# Editing a minibinder against a bacterial DUF2442 domain-containing protein

This site asks a binder to deal with several kinds of chemistry at once: a strand bearing acidic side chains, exposed backbone groups, a small hydrophobic patch and a cluster of arginines. It belongs to a bacterial DUF2442 domain-containing protein, possibly represented here by a single domain. The structures and binding effects below are model predictions, and experiments might show something different.

Target sequence: MPVFIDVEYLQGWSLFVVLSDGTTGALDLTPWRTQPLFAALDSERRCARVFINRHHQLEWPAGCILSAHEVYHLIKPIDEREAFS

Starting 92-residue minibinder: PSKVEIAIELLREYIKIMEETQKIVEARPITEEEKREIKQDIKRFAYTVMRLDVLDPSLPKKFDEMKKKFGNMKEAVKAAIEVFKAWLKALQ

In silico complex, binder last:
Amino acid sequence: MPVFIDVEYLQGWSLFVVLSDGTTGALDLTPWRTQPLFAALDSERRCARVFINRHHQLEWPAGCILSAHEVYHLIKPIDEREAFS
Amino acid sequence: PSKVEIAIELLREYIKIMEETQKIVEARPITEEEKREIKQDIKRFAYTVMRLDVLDPSLPKKFDEMKKKFGNMKEAVKAAIEVFKAWLKALQ
């Protein structure tokens, strides 16, 4: 299973992600907003403060963690120029 | 050690790492993979300190603004060092 190697905030509740297999795309976090473990992501600013931890997962300083296998099938393929143009 | 003492020690380490990174990015063009790694390291360093919850909230907001510089890695590394040094100074 590929893992995350890069993440950037797009807008709203969406991230641009890069995976170890070369996949790039948009990930919409809206489905996770209703989960208790993600309650701390209660603003776009908190959502935007995302990094890749030492286990190649998405992590927020608020304590939320998301692995690539949980969301791989939800990533909408786009390239970096398309995401940030 | 206290959360403040932990943050100070982490920032000293992160500044040292970033100063070495600055030498690398100034010496030669870096690959796209290297850019990604440096960017994620800067974010990881910043967010590791932020999680300790010892900084005045205005300081993390300045880091959010600094992230816009990731399009130019020389400028981003320089700005990250300045941010971390300012955080270190604020805690001492």

Each step was made on, and compared with, the best design so far.

## Step 1: Q40M

Q40M, in the binder's helix 2, was predicted to weaken binding greatly. Q40 had hydrogen-bonded to target D6 and the backbone of V7 and I52, while resting against I52. The variant could not be placed reliably, perhaps because methionine lacks the amide that made those bonds.

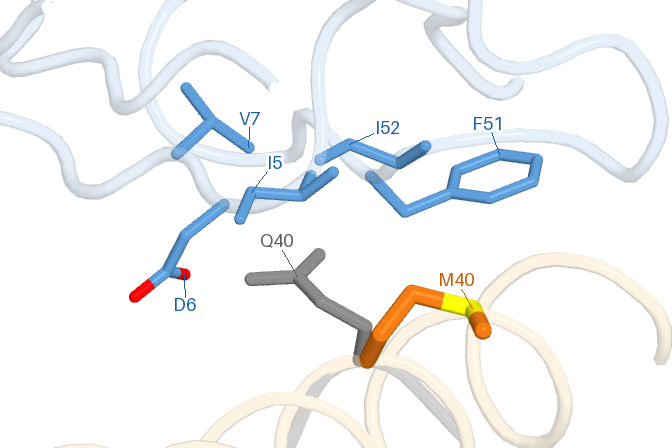
Q40M overlaid on the earlier pose, with the old side chain gray, the new one orange and target residues, including D6, V7 and I52, blue. Each close-up shows one of several predicted models, with close polar atoms joined by dashes; the text goes by what most predictions agree on, which may be fewer bonds.

## Step 2: K61Q+D64E

K61Q+D64E, in helix 3, gave much lower predicted affinity. K61 had lain against the like-charged target R45, and D64 had formed a salt bridge with target R49. No dependable complex emerged, and neither edit could be blamed alone.

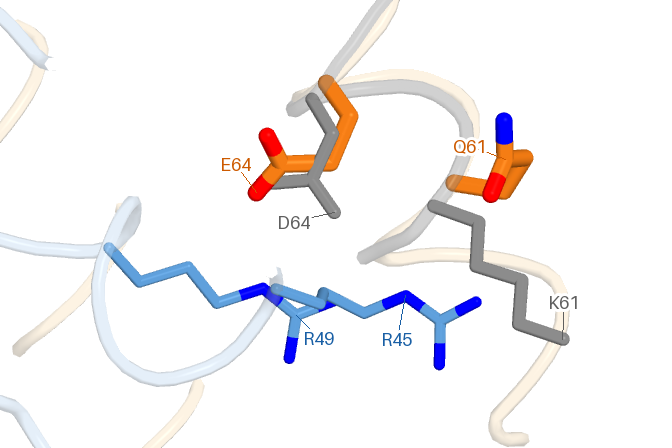
K61Q+D64E overlaid on the earlier pose, beside target R45 and R49.

## Step 3: Y47V+K61P

The Y47V+K61P variant was predicted to bind far worse. Y47, in helix 2, had covered target R49, V50, F51 and P61. Valine has much less reach and proline can disrupt a helix, so either edit might explain why the binder's placement became uncertain.

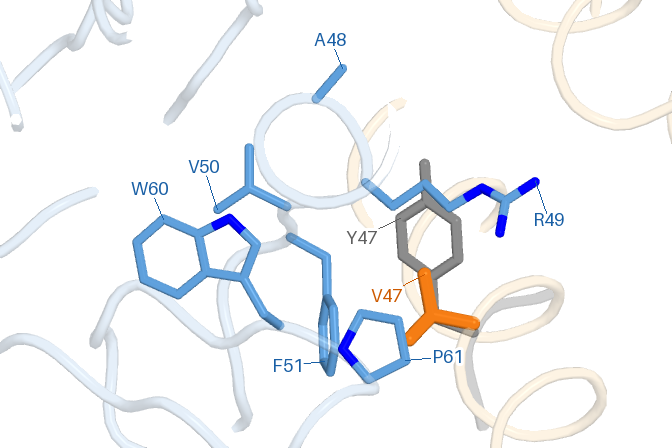
Y47V overlaid on the earlier pose, near target R49, V50, F51 and P61.

## Step 4: Q40E

Q40E was predicted to destabilize the complex severely, leaving no trustworthy binding geometry. Glutamate keeps glutamine's shape but loses its hydrogen-bond donor and would put a negative charge beside target D6. Together with Q40M, this suggested that the amide itself mattered.

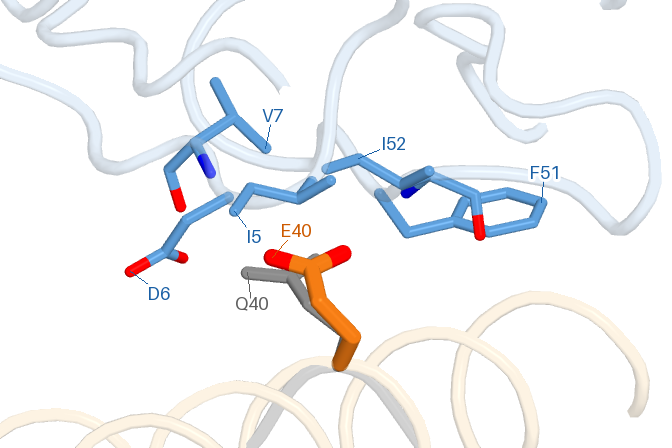
Q40E overlaid on the earlier pose, near target D6, V7 and I52.

## Step 5: K61E

K61E was predicted to strengthen binding. Glutamate kept the contact with target R45 and turned a like-charge pairing into a salt bridge, the likely source of the gain. This variant replaced the start as the best design so far.

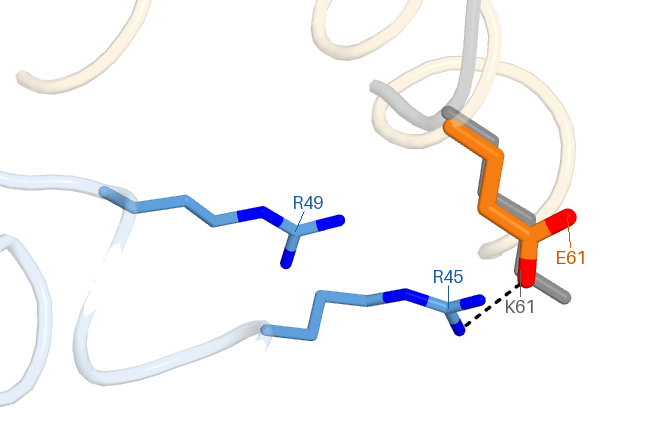
K61E beside target R45 and R49.

## Step 6: D64E

D64E left predicted affinity about the same and was not kept. The longer acid retained the salt bridge to target R49 and also leaned against it. That may have been offset by lost packing between binder Y47 and target V50, and between binder E61 and target R45.

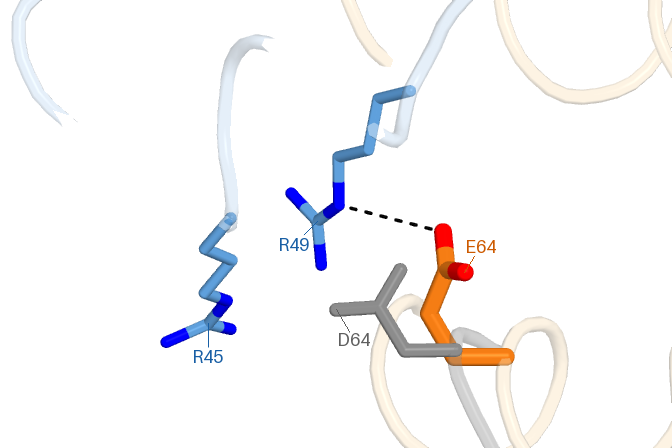
D64E beside target R45 and R49.

## Step 7: K39I

K39I, in helix 2, was predicted to diminish binding sharply. K39 had bridged target D6 and E8, whereas isoleucine made no lasting contact. Binder K43 also lost its hydrogen bond to the target V50 backbone. New packing of binder M50 and D64 against target R49 apparently could not compensate.

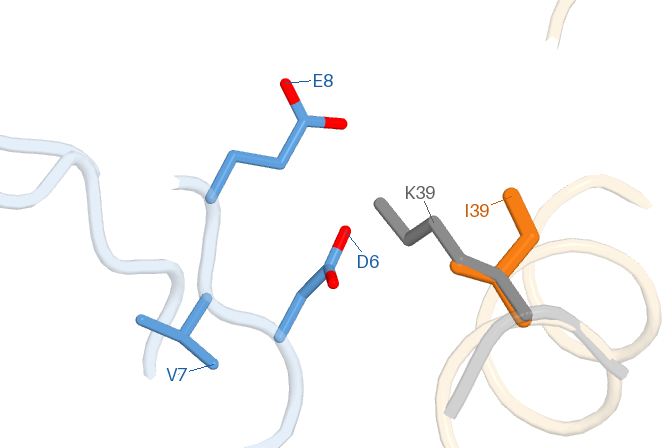
K39I near target D6, V7 and E8.

## Step 8: Y47H+M50R

With Y47H+M50R, predicted affinity was far lower, and the binding mode was unresolved. Histidine offers a smaller, more polar ring to the hydrophobic patch. Binder M50 had only grazed target R49, which an arginine might repel, but the two effects were not separated.

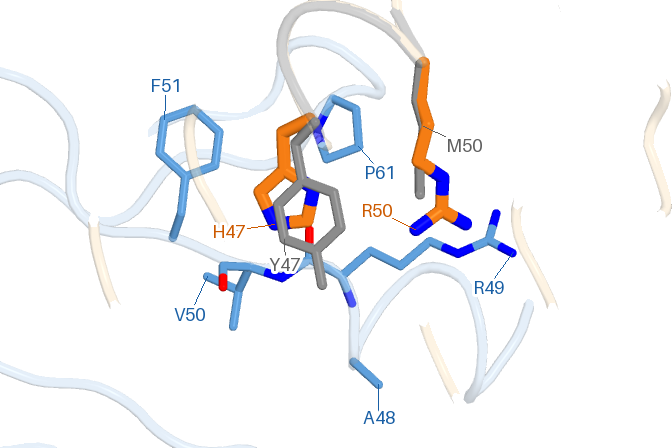
Y47H+M50R overlaid on the earlier pose, near target R49, V50, F51 and P61.

## Step 9: Y47D+R51G

Y47D+R51G was predicted to weaken binding greatly. Besides the tyrosine ring, it removed binder R51, which had paired with target E59 and touched P61. Lost packing or a glycine-loosened helix 2 could explain the lack of a reliable complex.

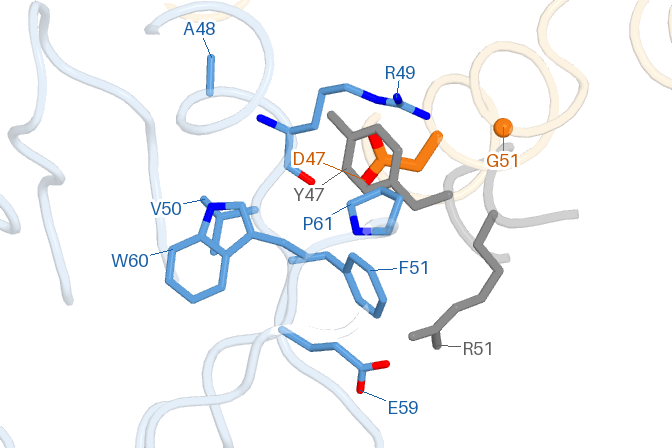
Y47D+R51G near target R49, F51, E59 and P61.

## Step 10: R44I+Y47E

The R44I+Y47E variant was predicted to bind much worse and had no settled placement. R44, in helix 2, had rested on target F51, close to the like-charged R54. Any relief from that repulsion may have been outweighed by replacing the ring at 47 with an acid.

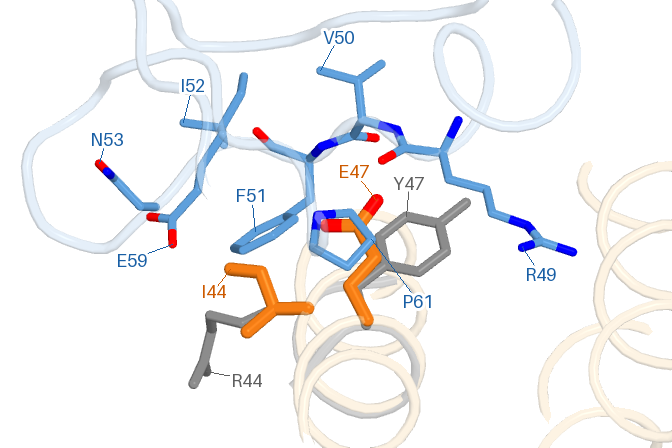
R44I+Y47E overlaid on the earlier pose, near target R49, F51 and P61.

## Step 11: Y47W+E61V

Y47W+E61V was predicted to destabilize the complex strongly. Tryptophan still met target R49, F51 and P61 but missed V50. Valine gave up the salt bridge to target R45 and only brushed R49. Either loss could have contributed.

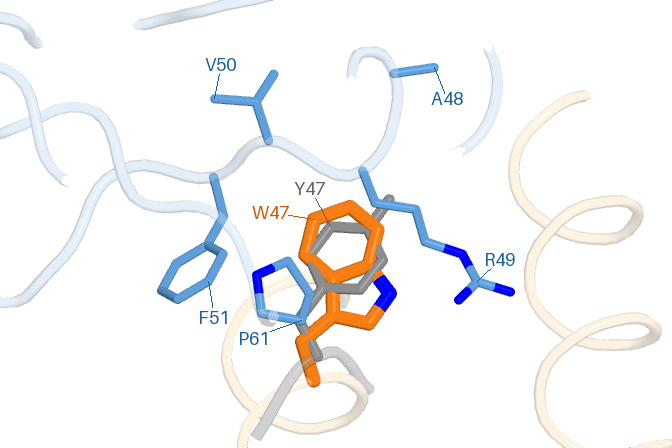
Y47W near target R49, V50, F51 and P61.

## Step 12: R44K+P60E

R44K+P60E was predicted to boost binding greatly. K44 stayed on target F51 without crowding R54, which now paired with binder D41. In helix 3, P60 had scarcely reached target R49, whereas E60 bridged both R45 and R49. Binder M50 and R51 gained packing against target R49 and A62, respectively, although binder R36 lost its hold on target D6.

Better charge matching plausibly explained the gain, though neither edit was tested alone. Both joined K61E in the best design so far.

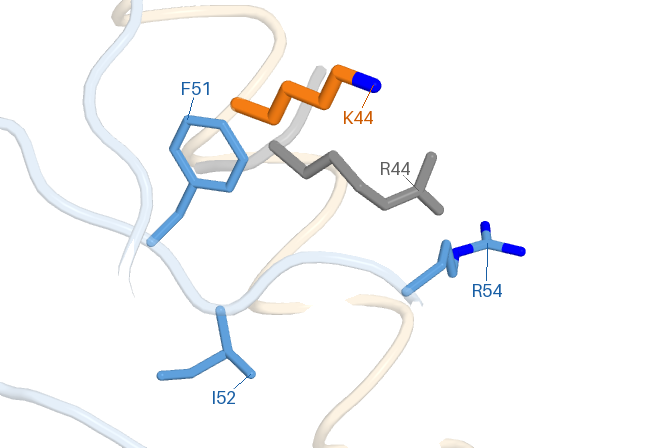
R44K near target F51, I52 and R54.

## Step 13: Y47Q

Y47Q made predicted affinity far lower. Tyrosine had been lying against target R49, V50 and P61, and with glutamine the binder could not be positioned with confidence. This single edit gave the clearest sign that the broad aromatic side chain mattered.

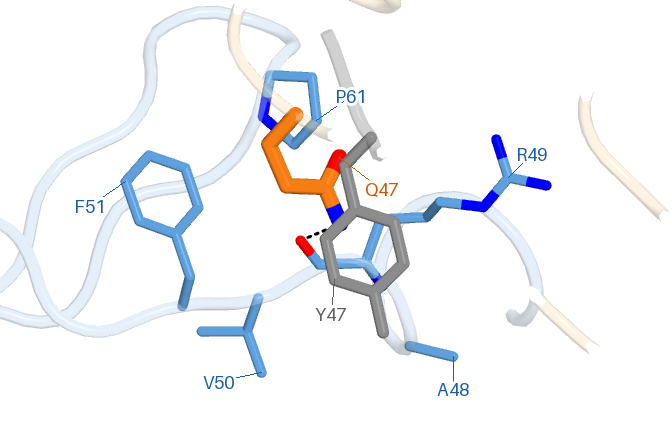
Y47Q overlaid on the earlier pose, near target R49, V50 and P61.

## Step 14: K44G

K44G was predicted to diminish binding sharply. Lysine had rested against target F51, which glycine hardly reached. Binder R36 regained contact with target D6, but the lost packing, and possibly a less stable helix, seemed to count for more.

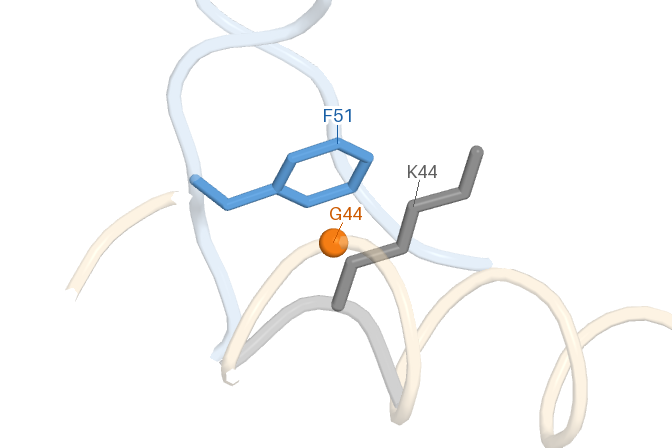
K44G beside target F51.

## Step 15: E60Y

The E60Y variant was predicted to bind about as well, and E60 stayed. Tyrosine lost the salt bridges to target R45 and R49 and only skimmed R49. The contacts did not explain why this cost so little.

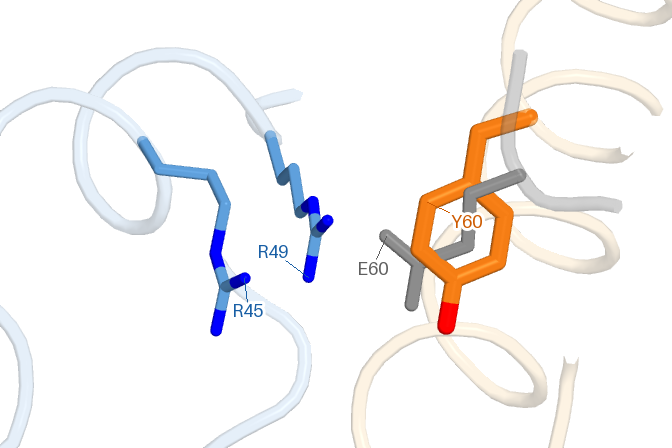
E60Y near target R45 and R49.

## Step 16: R51D+E61K

R51D+E61K was predicted to stabilize the complex. R51 had lain against target P61 and A62. D51 kept the P61 contact, formed salt bridges with target R46 and R49, and hydrogen-bonded to R46 through its own backbone. E61 by then had no persistent contact, nor did K61.

Binder K43 and D53 gained salt bridges to target D6 and R49, respectively, while binder K43, Y47 and M50 each gave up a contact. An acid facing the arginines was the likelier cause, though it was not isolated. Both edits were carried forward.

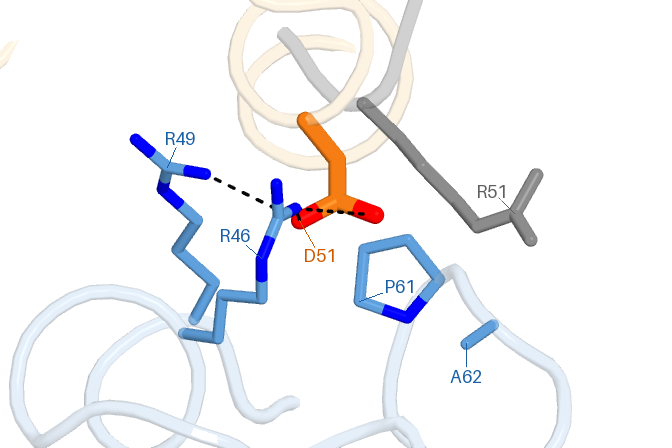
R51D near target R46, R49, P61 and A62.

## Step 17: E37D+K44Q

E37D+K44Q, in helix 2, left predicted binding essentially unchanged and was not retained. Either acid at 37 made only glancing contact with target R54. Glutamine kept lysine's contact with target F51, suggesting that position 44 needed reach more than positive charge.

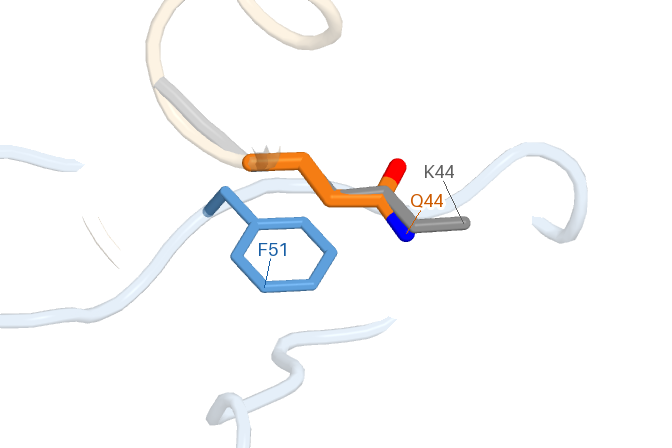
K44Q beside target F51.

## Step 18: D41E+D53L

D41E+D53L had little effect on predicted affinity and was not kept. D41 had paired with target R54, and the loop residue D53 with target R45, R46 and R49. Neither replacement held a contact, and binder D51 lost its backbone bond to target R46. Binder M50 gained packing and a backbone hydrogen bond with target R49, which may have compensated.

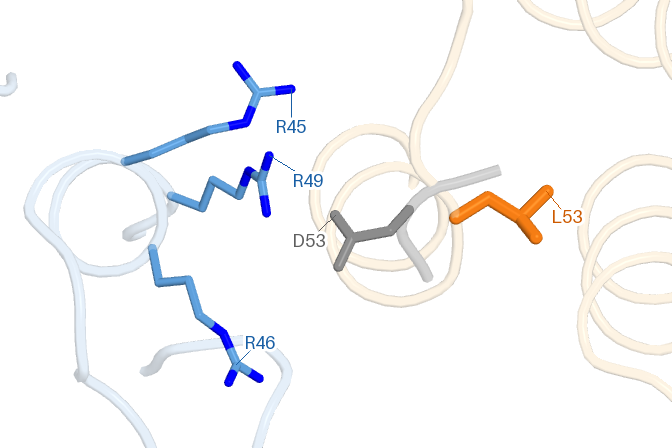
D53L near target R45, R46 and R49.

## The final design and what the target favors

The best design overall came from step 16 and was predicted to bind far better than the start. It carried R44K+R51D+P60E, with position 61 back at lysine.

Final sequence: PSKVEIAIELLREYIKIMEETQKIVEARPITEEEKREIKQDIKKFAYTVMDLDVLDPSLEKKFDEMKKKFGNMKEAVKAAIEVFKAWLKALQ

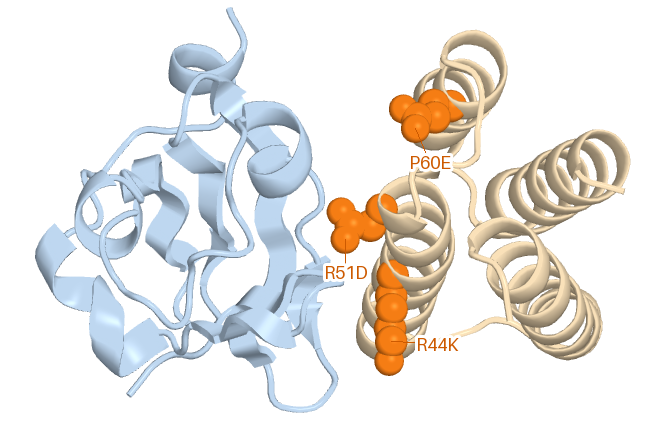
The final complex, with the target pale blue, the binder pale orange and side chains that differ from the start as orange spheres.

The predictions favored an interface carried by the binder's helix 2. It called for lysine at 39 facing target D6 and E8, glutamine at 40 bonding to target D6 and nearby backbone, and tyrosine at 47 against target R49 and V50. Position 44 suited a side chain long enough to reach target F51, such as lysine or glutamine. Binder K43 also engaged target D6, V7 and F51, but was never varied.

Toward target R45, R46 and R49, the predictions generally favored acids, supplied in the end by binder positions 51, 53 and 60. Individual salt bridges there seemed more negotiable, since variants lacking the acid at 53 or 60 fared about equally well. The changes they argued against were a hydrophobic residue at 39, loss of the amide at 40, glycine at 44 and replacement of the tyrosine at 47.